The starting design is a 90-residue, three-helix minibinder that lies across a largely helical face of its target, a sequence from RNA polymerase subunit sigma-70.

Target: MSKLSQEEVQSLRSRIDRGEPELIASLTREQFFALLSHDYDTSFAAGKASAQKEILCMLAADGMPPEKIALLLRMEAETVREIMAAKRSHIEKCKKRLEQAVKP

Starting design: MSKEEKLAIESAELYKFAKEIYELVDELEEMFDRLPNPFEDPEAVRKAKRLGEVLEERKKLFNKVEKELAEVEDIDKVLKVYLKLYKEVN

Co-folded model of the target and the binder:
């Protein structure tokens, strides 16, 4: 079994983290690299997604139109609109927090 | 130190970078939920900058580890040392 699917790597990561760290010593070279690559890729995706979504949501909550957000973040306006629609509830929470902070 | 030990240390550093990224993401998300204007908050800006730095810095290390891992003779030694380091991190 020289190559793992994404599901197999996720299971291996979970098993190691939840109490089977000794599995590390039994990995093949390919399995070890798959684990490192998984950690590398998933942390990158999380970091990028978090930064984009949080900044976008705060700009939208401040009333910035999606076209202007797209220019500032160097995104497509349609992508901005899709995220704003998907995160409507979060944007409303951000708007309420901003209003509360200005009005002590 | 041996090639195997060096590779294990470098691999553990990659793991530590991944953990740092997840921690920064969690912290930034909490700050963005709590703060009235996170874009002007010095701590939020500092953490966002650190996140970008880690994402960029680890690229060179990942490429180095990939190359060394393909060439190393004694993978079992690498894994034994890495396991020890993993336990120290966790």
């Amino acid at each position: 079994m020289s190559k793992l699917s994404q599901e197999e790597v996720q299971s291996l990561r979970s098993r190691i983290d939840r109490g089977e760290p000794e599995l590390i010593a039994s990995l093949t070279r390919e399995q070890f690299f798959a684990l490192l690559s998984h950690d590398y890729d998933t942390s990158f995706a999380a970091g990028k997604a978090s930064a984009q979504k949080e900044i976008l949501c705060m700009l939208a909550a401040d009333g910035m139109p999606p076209e202007k957000i797209a220019l500032l973040l160097r995104m497509e306006a349609e992508t901005v609109r899709e995220i704003m629609a998907a995160k409507r509830s979060h944007i409303e929470k951000c708007k309420k927090r901003l209003e509360q902070a200005v009005k002590p | 130190m041996s090639k195997e030990e060096k590779l294990a240390i470098e691999s553990a550093e990659l793991y530590k970078f991944a953990k740092e990224i997840y921690e920064l993401v969690d912290e930034l998300e909490e700050m963005f939920d709590r703060l009235p204007n996170p874009f002007e908050d010095p701590e939020a800006v500092r953490k966002a900058k650190r996140l970008g730095e880690v994402l960029e810095e680890r690229k060179k290390l990942f490429n180095k580890v990939e190359k060394e891992l393909a060439e190393v003779e004694d993978i079992d030694k690498v894994l034994k040392v890495y396991l020890k380091l993993y336990k120290e991190v966790n």

The binder's first helix runs along the target from Phe32 to Met58, its second meets target Phe33, Tyr40 and Phe44, and its third covers the patch around target Pro21 and Ile24. Each mutant carries substitutions in the running best, which at first is the starting design. All structures and changes in binding described here are computed, not measured.

Which tag fits the leucine 79 to phenylalanine mutant: better, worse or tie?

Prediction: Worse. Leu79, on the binder's third helix, nestles among target Ile24, Ala25, Leu27 and Phe32. Phenylalanine keeps these neighbours and also reaches Thr28, but its rigid ring probably suits the hollow less well.

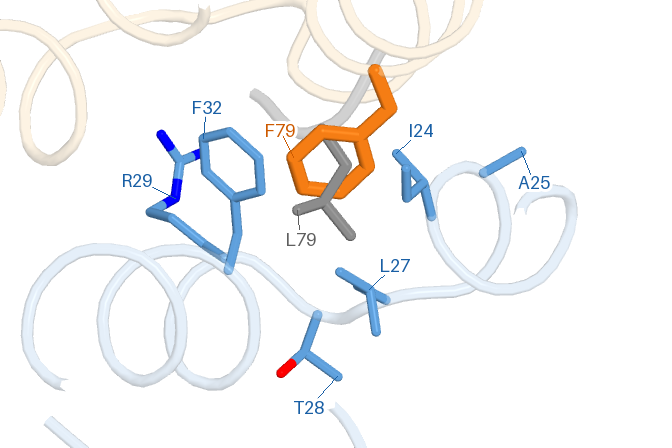
Leucine 79 to phenylalanine, with the old side chain gray, the new one orange, and target residues including Ile24, Leu27 and Phe32 blue. In every panel, a dashed line is a polar contact in that particular model; the description keeps to bonds found in a majority of the models.

Is the leucine 83 to histidine mutant expected to bind less well than the running best?

Prediction: No, about as well. Both side chains rest against target Pro21, Glu22 and Ile24. Histidine adds a hydrogen bond to the Pro21 backbone, while binder Lys87 loses its salt bridge to target Glu22. These changes may cancel, and leucine stays.

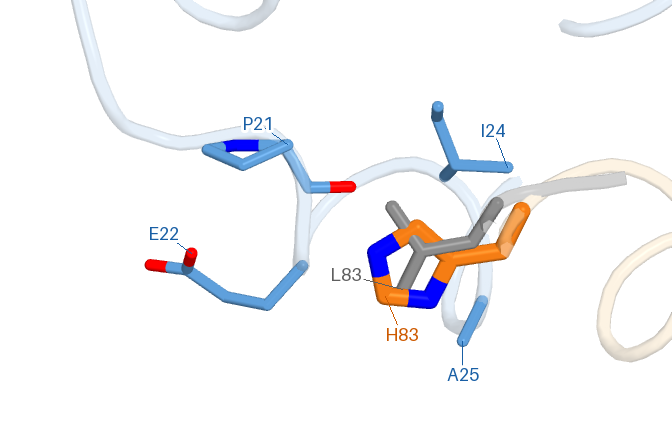
Leucine 83 to histidine, beside target Pro21, Glu22 and Ile24.

Does glutamate 71 to lysine compromise recognition of the target?

Prediction: No, recognition is essentially unaffected. This second-helix position only grazes target Arg29 with either charge, which probably explains the indifference. Glutamate stays.

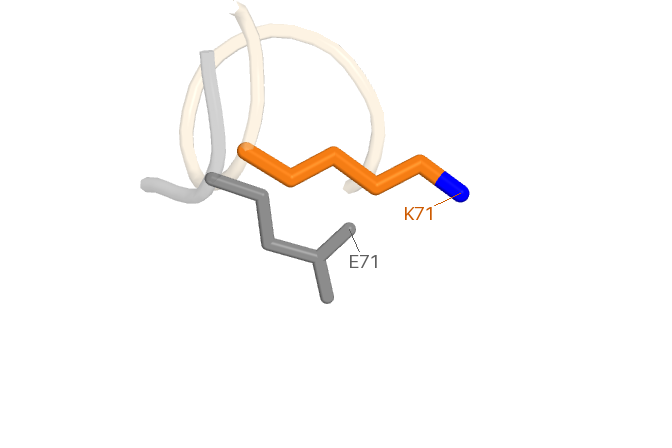
Glutamate 71 to lysine, with no target residue near enough to draw.

How would you characterise the joint effect of glutamate 71 to arginine and tyrosine 86 to glutamine?

Prediction: Strongly unfavourable, with no reliable placement of the binder. Binder Glu71 is peripheral, whereas Tyr86 lies against target Ile16, Pro21 and Ile24 and hydrogen-bonds to Asp17. Losing the ring is the likelier cause, though this pair cannot establish that.

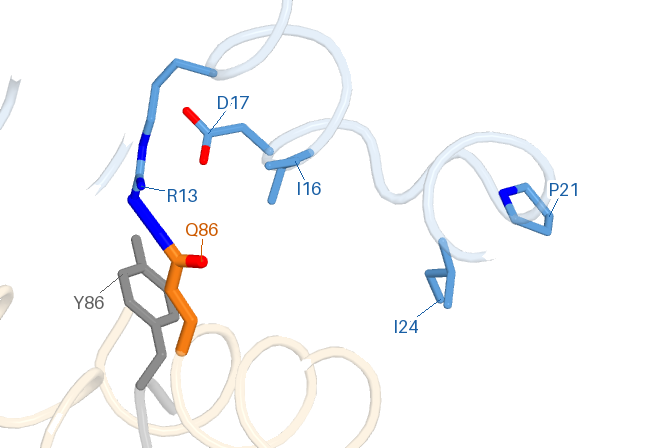
Tyrosine 86 to glutamine, near target Ile16, Asp17 and Pro21.

Is tyrosine 86 to alanine tolerated without loss of predicted affinity?

Prediction: No, much affinity is lost, and the binding arrangement becomes uncertain. A methyl group can neither cover the target's nonpolar Ile16, Pro21 and Ile24 nor bond to Asp17. This single substitution suggests that Tyr86 anchors the binder's third helix.

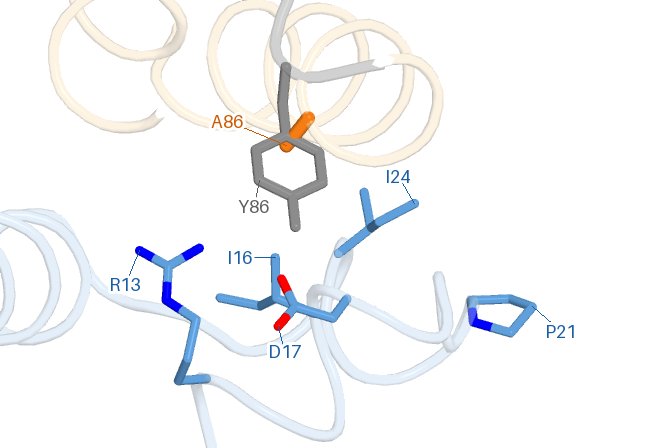
Tyrosine 86 to alanine, near target Asp17, Pro21 and Ile24.

Is the tyrosine 82 to tryptophan mutant better, worse or a tie?

Prediction: Worse. Either ring meets target Ile24 and Phe32, but with tryptophan, binder Lys87 loses touch with target Pro21. The larger ring may nudge the third helix out of place.

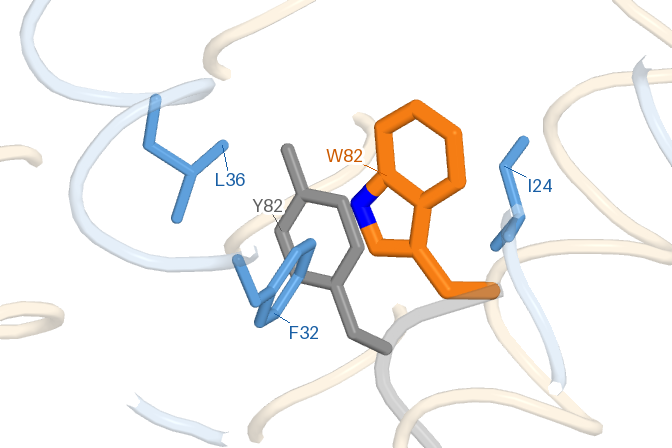
Tyrosine 82 to tryptophan, beside target Ile24, Phe32 and Leu36.

Is the phenylalanine 62 to isoleucine mutant expected to bind less well than the running best?

Prediction: Yes, far less well, and no dependable complex emerges. Phe62, on the binder's second helix, sits against target Phe33, Ser37 and Tyr40. Shorter, branched isoleucine probably cannot span this aromatic patch.

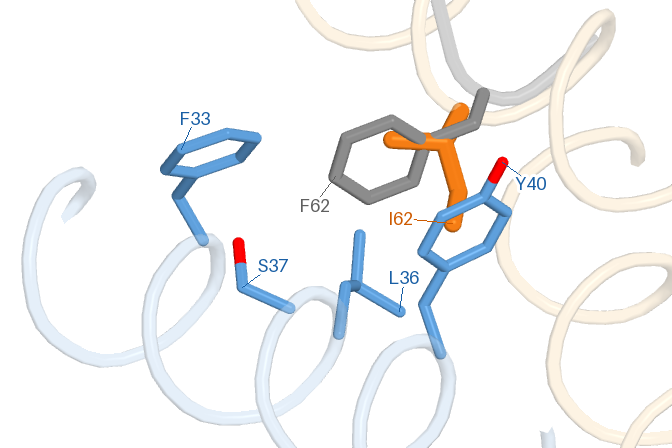
Phenylalanine 62 to isoleucine, overlaid on the earlier pose beside target Phe33, Ser37 and Tyr40.

Does serine 11 to phenylalanine compromise recognition of the target?

Prediction: Yes, severely, and the binder can no longer be placed with confidence. The small first-helix serine fits against target Phe32 and Leu36. Those neighbours are hydrophobic, but there seems to be no room for a ring.

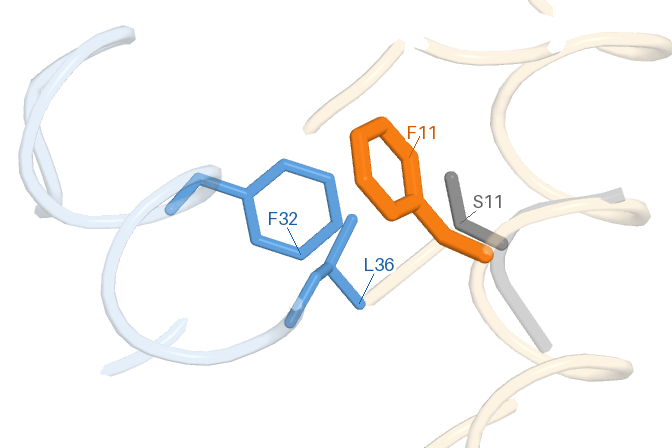
Serine 11 to phenylalanine, overlaid on the earlier pose beside target Phe32 and Leu36.

How would you characterise the effect of leucine 69 to phenylalanine?

Prediction: Favourable, as binding improves. Both residues, late in the second helix, touch target Arg29, Phe32 and Phe33 and make a backbone hydrogen bond to Arg29. The partners are unchanged, so a fuller fit against the two target rings is only an inference. This mutant becomes the running best.

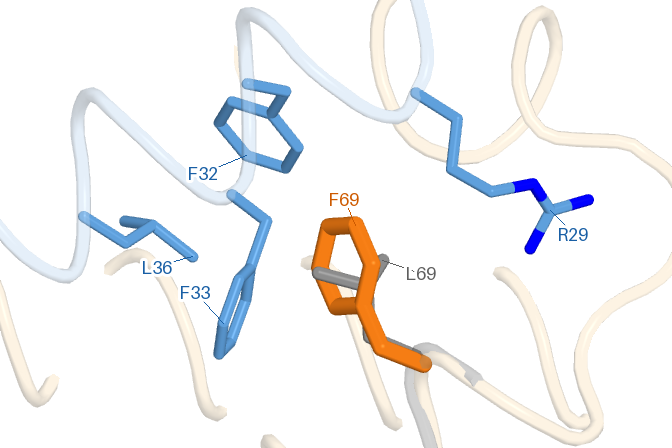
Leucine 69 to phenylalanine, with the old binder overlaid on the new pose beside target Arg29, Phe32 and Phe33.

Is isoleucine 75 to leucine tolerated without loss of predicted affinity?

Prediction: No, affinity is lost. Ile75, on the binder's third helix, leans on target Arg29. Leucine also reaches target Thr28, but binder Leu79 parts from target Ile24, suggesting that the altered branching disturbs nearby packing.

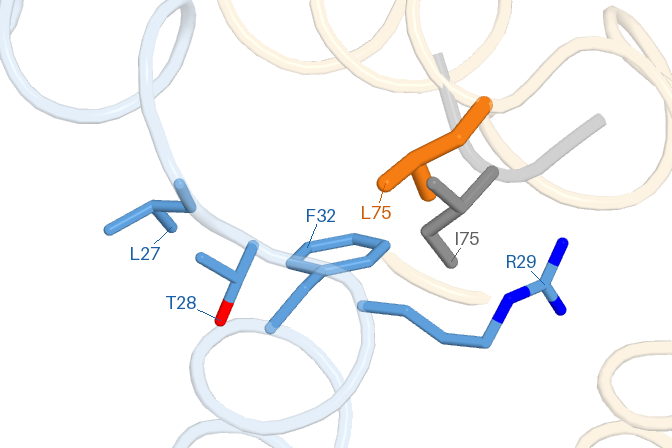
Isoleucine 75 to leucine, beside target Thr28 and Arg29.

Which tag fits the alanine 48 to arginine mutant: better, worse or tie?

Prediction: Better. The second-helix alanine hardly reaches target Leu72, whereas arginine forms a salt bridge with target Glu54. Binder Glu29 also gains one with target Lys87. A long, positive side chain plausibly satisfies the acidic Glu54, and Arg48 joins Phe69 in the running best.

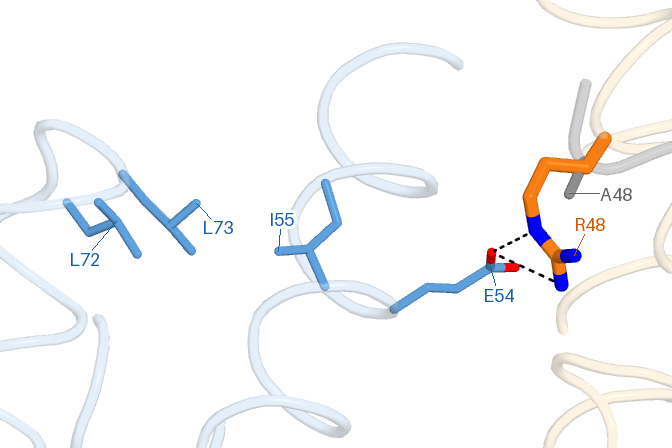
Alanine 48 to arginine, near target Glu54, Ile55 and Leu72.

Is the asparagine 37 to glutamine mutant expected to bind less well than the running best?

Prediction: No, about as well. Either amide at this loop position rests on target Arg97. Binder Pro36 loses its backbone hydrogen bond to that arginine, apparently at little cost. Asparagine stays.

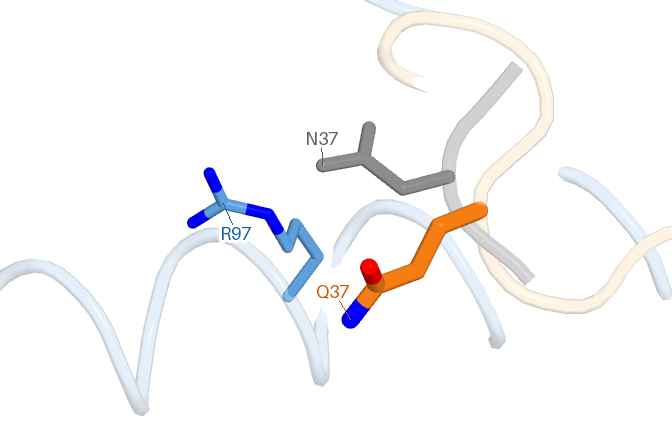
Asparagine 37 to glutamine, beside target Arg97.

Do leucine 28 to alanine and proline 36 to tyrosine together compromise recognition?

Prediction: Yes, recognition is compromised. Binder position 28 only skims the target before and after. Tyrosine lies against target Arg97 without proline's backbone hydrogen bond, and binder Ala18 leaves target Asp39. A looser loop or a less well supported first helix could be responsible.

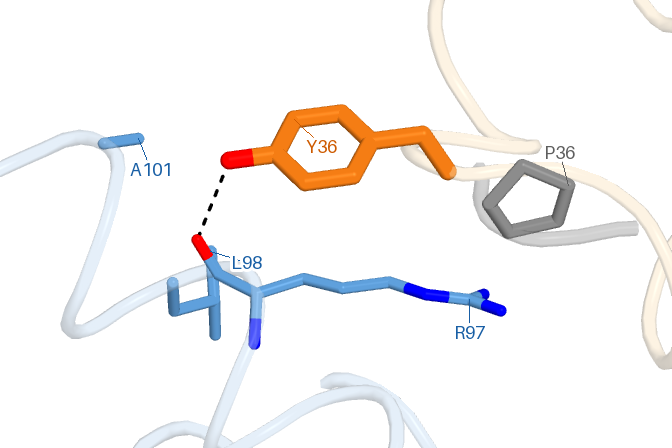
Proline 36 to tyrosine, near target Arg97, Leu98 and Ala101.

How would you characterise the joint effect of arginine 48 to alanine and lysine 87 to tyrosine?

Prediction: Unfavourable, as binding suffers greatly. Alanine gives up the salt bridge to target Glu54, and tyrosine keeps contact with target Pro21 but cannot form lysine's salt bridge with Glu22. The bridge from binder Glu29 to the target's own Lys87 also goes. The combined loss of charge pairs probably explains the drop.

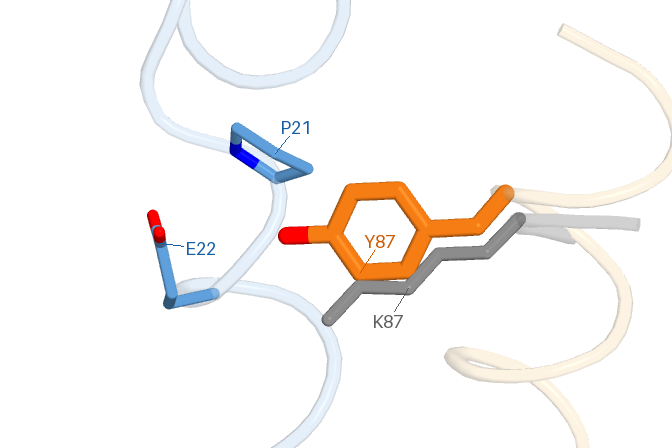
Lysine 87 to tyrosine, beside target Pro21 and Glu22.

Is arginine 58 to glutamine tolerated without loss of predicted affinity?

Prediction: Yes, with affinity about unchanged. This second-helix position loses its contact with target Phe44 and its hydrogen bond to the Tyr40 backbone. Glutamine still touches Tyr40 and hydrogen-bonds to target Ser43, which may be enough. Arginine stays.

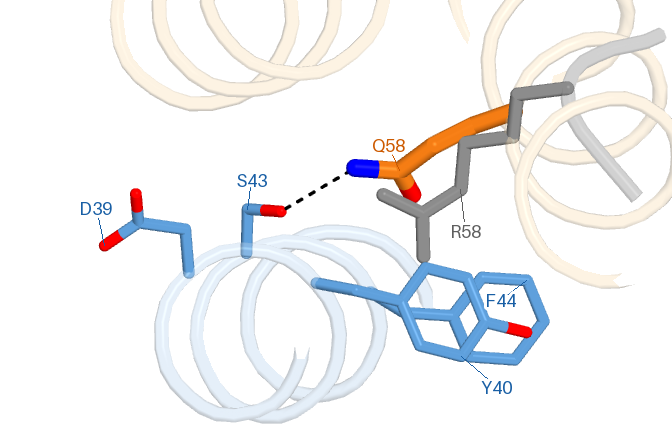
Arginine 58 to glutamine, beside target Tyr40, Ser43 and Phe44.

Is the mutant combining alanine 18 to lysine with arginine 48 to leucine better, worse or a tie?

Prediction: Far worse. Lysine adds a salt bridge to target Asp39, which alanine merely touches, but approaches the positive target Arg13. Leucine only brushes target Ala51 and forfeits the Glu54 bridge. Binder Tyr22 also loses target Thr42, and binder Glu29 loses target Lys87. Either substitution, or both, could be at fault.

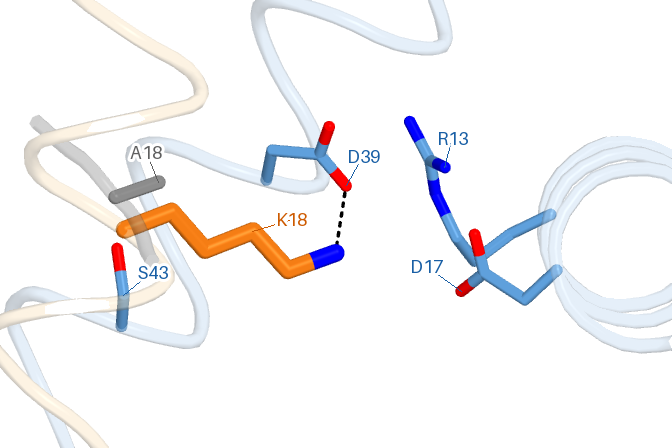
Alanine 18 to lysine, near target Arg13, Asp39 and Ser43.

With tyrosine 22 to glutamate and tyrosine 86 to alanine, is the mutant expected to bind less well than the running best?

Prediction: Yes, far less well, and its position on the target is unresolved. In the running best, first-helix Tyr22 covers target Thr42, Ser43 and Ala46 and hydrogen-bonds to Thr42 and Ser43. Alanine at binder position 86 is very damaging alone, so the glutamate's share is unknown.

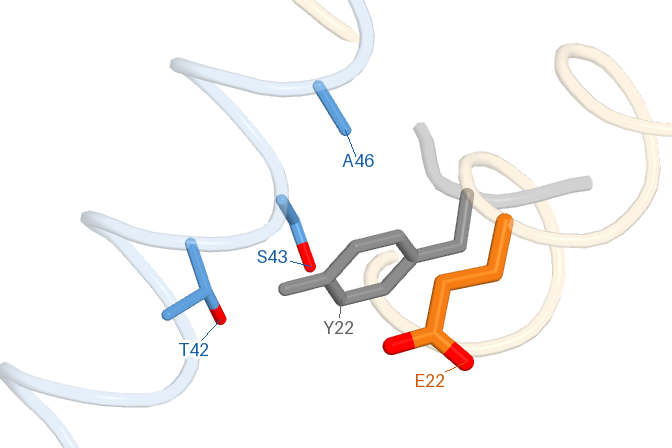
Tyrosine 22 to glutamate, near target Thr42, Ser43 and Ala46.

Does phenylalanine 69 to methionine compromise recognition of the target?

Prediction: No, recognition is much the same. Methionine retains the contacts with target Arg29, Phe32 and Phe33, including the backbone hydrogen bond. Hydrophobic reach may therefore matter more here than aromaticity. The running best keeps phenylalanine.

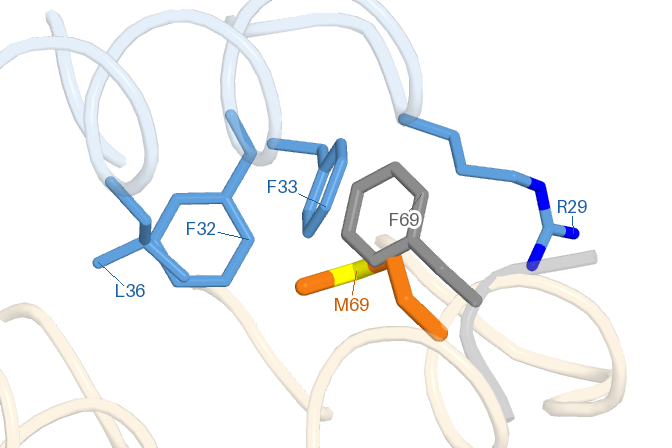
Phenylalanine 69 to methionine, beside target Arg29, Phe32 and Phe33.

How would you characterise the joint effect of phenylalanine 32 to arginine and phenylalanine 69 to leucine?

Prediction: Favourable, as binding improves. The binder's first-helix Phe32 lies against target Glu54, Cys57 and His90. Arginine keeps His90 and forms a salt bridge with Glu54, despite lying close to the positive target Lys53. In the binder's loop, Leu35 gains a backbone hydrogen bond to target Lys93 and Glu40 a salt bridge to target Arg97, while Pro36 loses its bond to Arg97. Leucine at binder position 69 keeps phenylalanine's partners. Better charge pairing is a plausible cause, though the arginine is not tested alone. Both substitutions are carried forward.

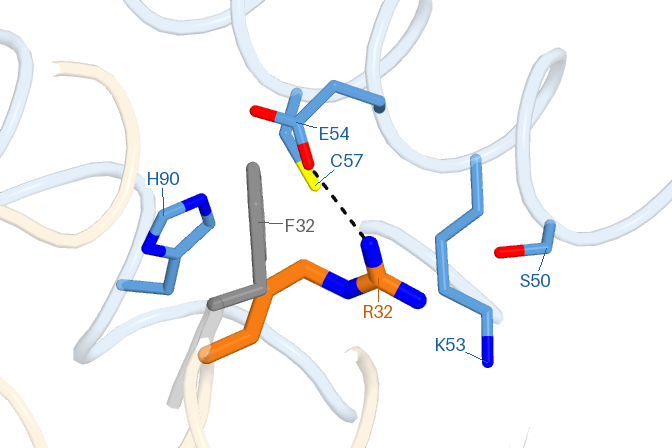
Phenylalanine 32 to arginine, near target Lys53, Glu54 and His90.

The best design overall: MSKEEKLAIESAELYKFAKEIYELVDELEEMRDRLPNPFEDPEAVRKRKRLGEVLEERKKLFNKVEKELAEVEDIDKVLKVYLKLYKEVN

It differs from the start by phenylalanine 32 to arginine and alanine 48 to arginine, with position 69 back at leucine. It is predicted to bind far better than the start, through a confidently modelled interface.

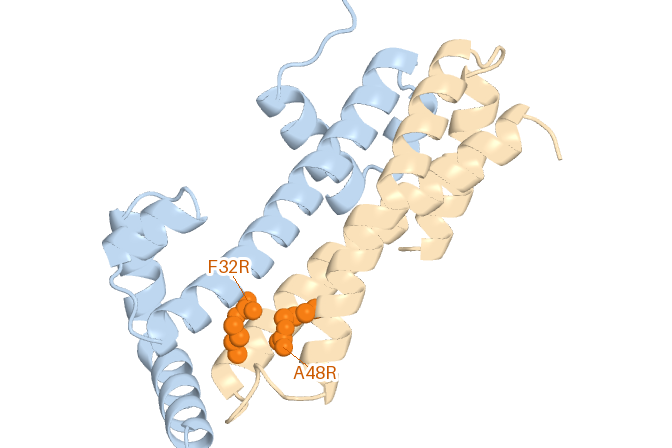
The final complex, with the target pale blue, the binder pale orange, and the changed side chains, binder Arg32 and Arg48, as orange spheres.

For this target, the predictions favour a closely fitted hydrophobic patch at one end of the interface and paired charges at the other. The patch appears to rest on binder Tyr86, which offers a ring and a hydrogen bond to target Asp17, and binder Phe62, set against target Phe33 and Tyr40. At the charged end, target Glu54 favours arginine at binder position 48, and probably at 32 as well. Binder position 69 suits a sizeable hydrophobic residue, with phenylalanine ahead of leucine when changed alone and methionine about level with phenylalanine. Binder Tyr22 and Lys87 look worth keeping, although neither is tested separately, while positions 37, 58, 71 and 83 accept the single substitutions tried.

The predictions argue against removing the rings at binder positions 62 and 86, adding bulk at 11, 79 or 82, changing the branching at 75, or giving up the salt bridge from position 48 to target Glu54.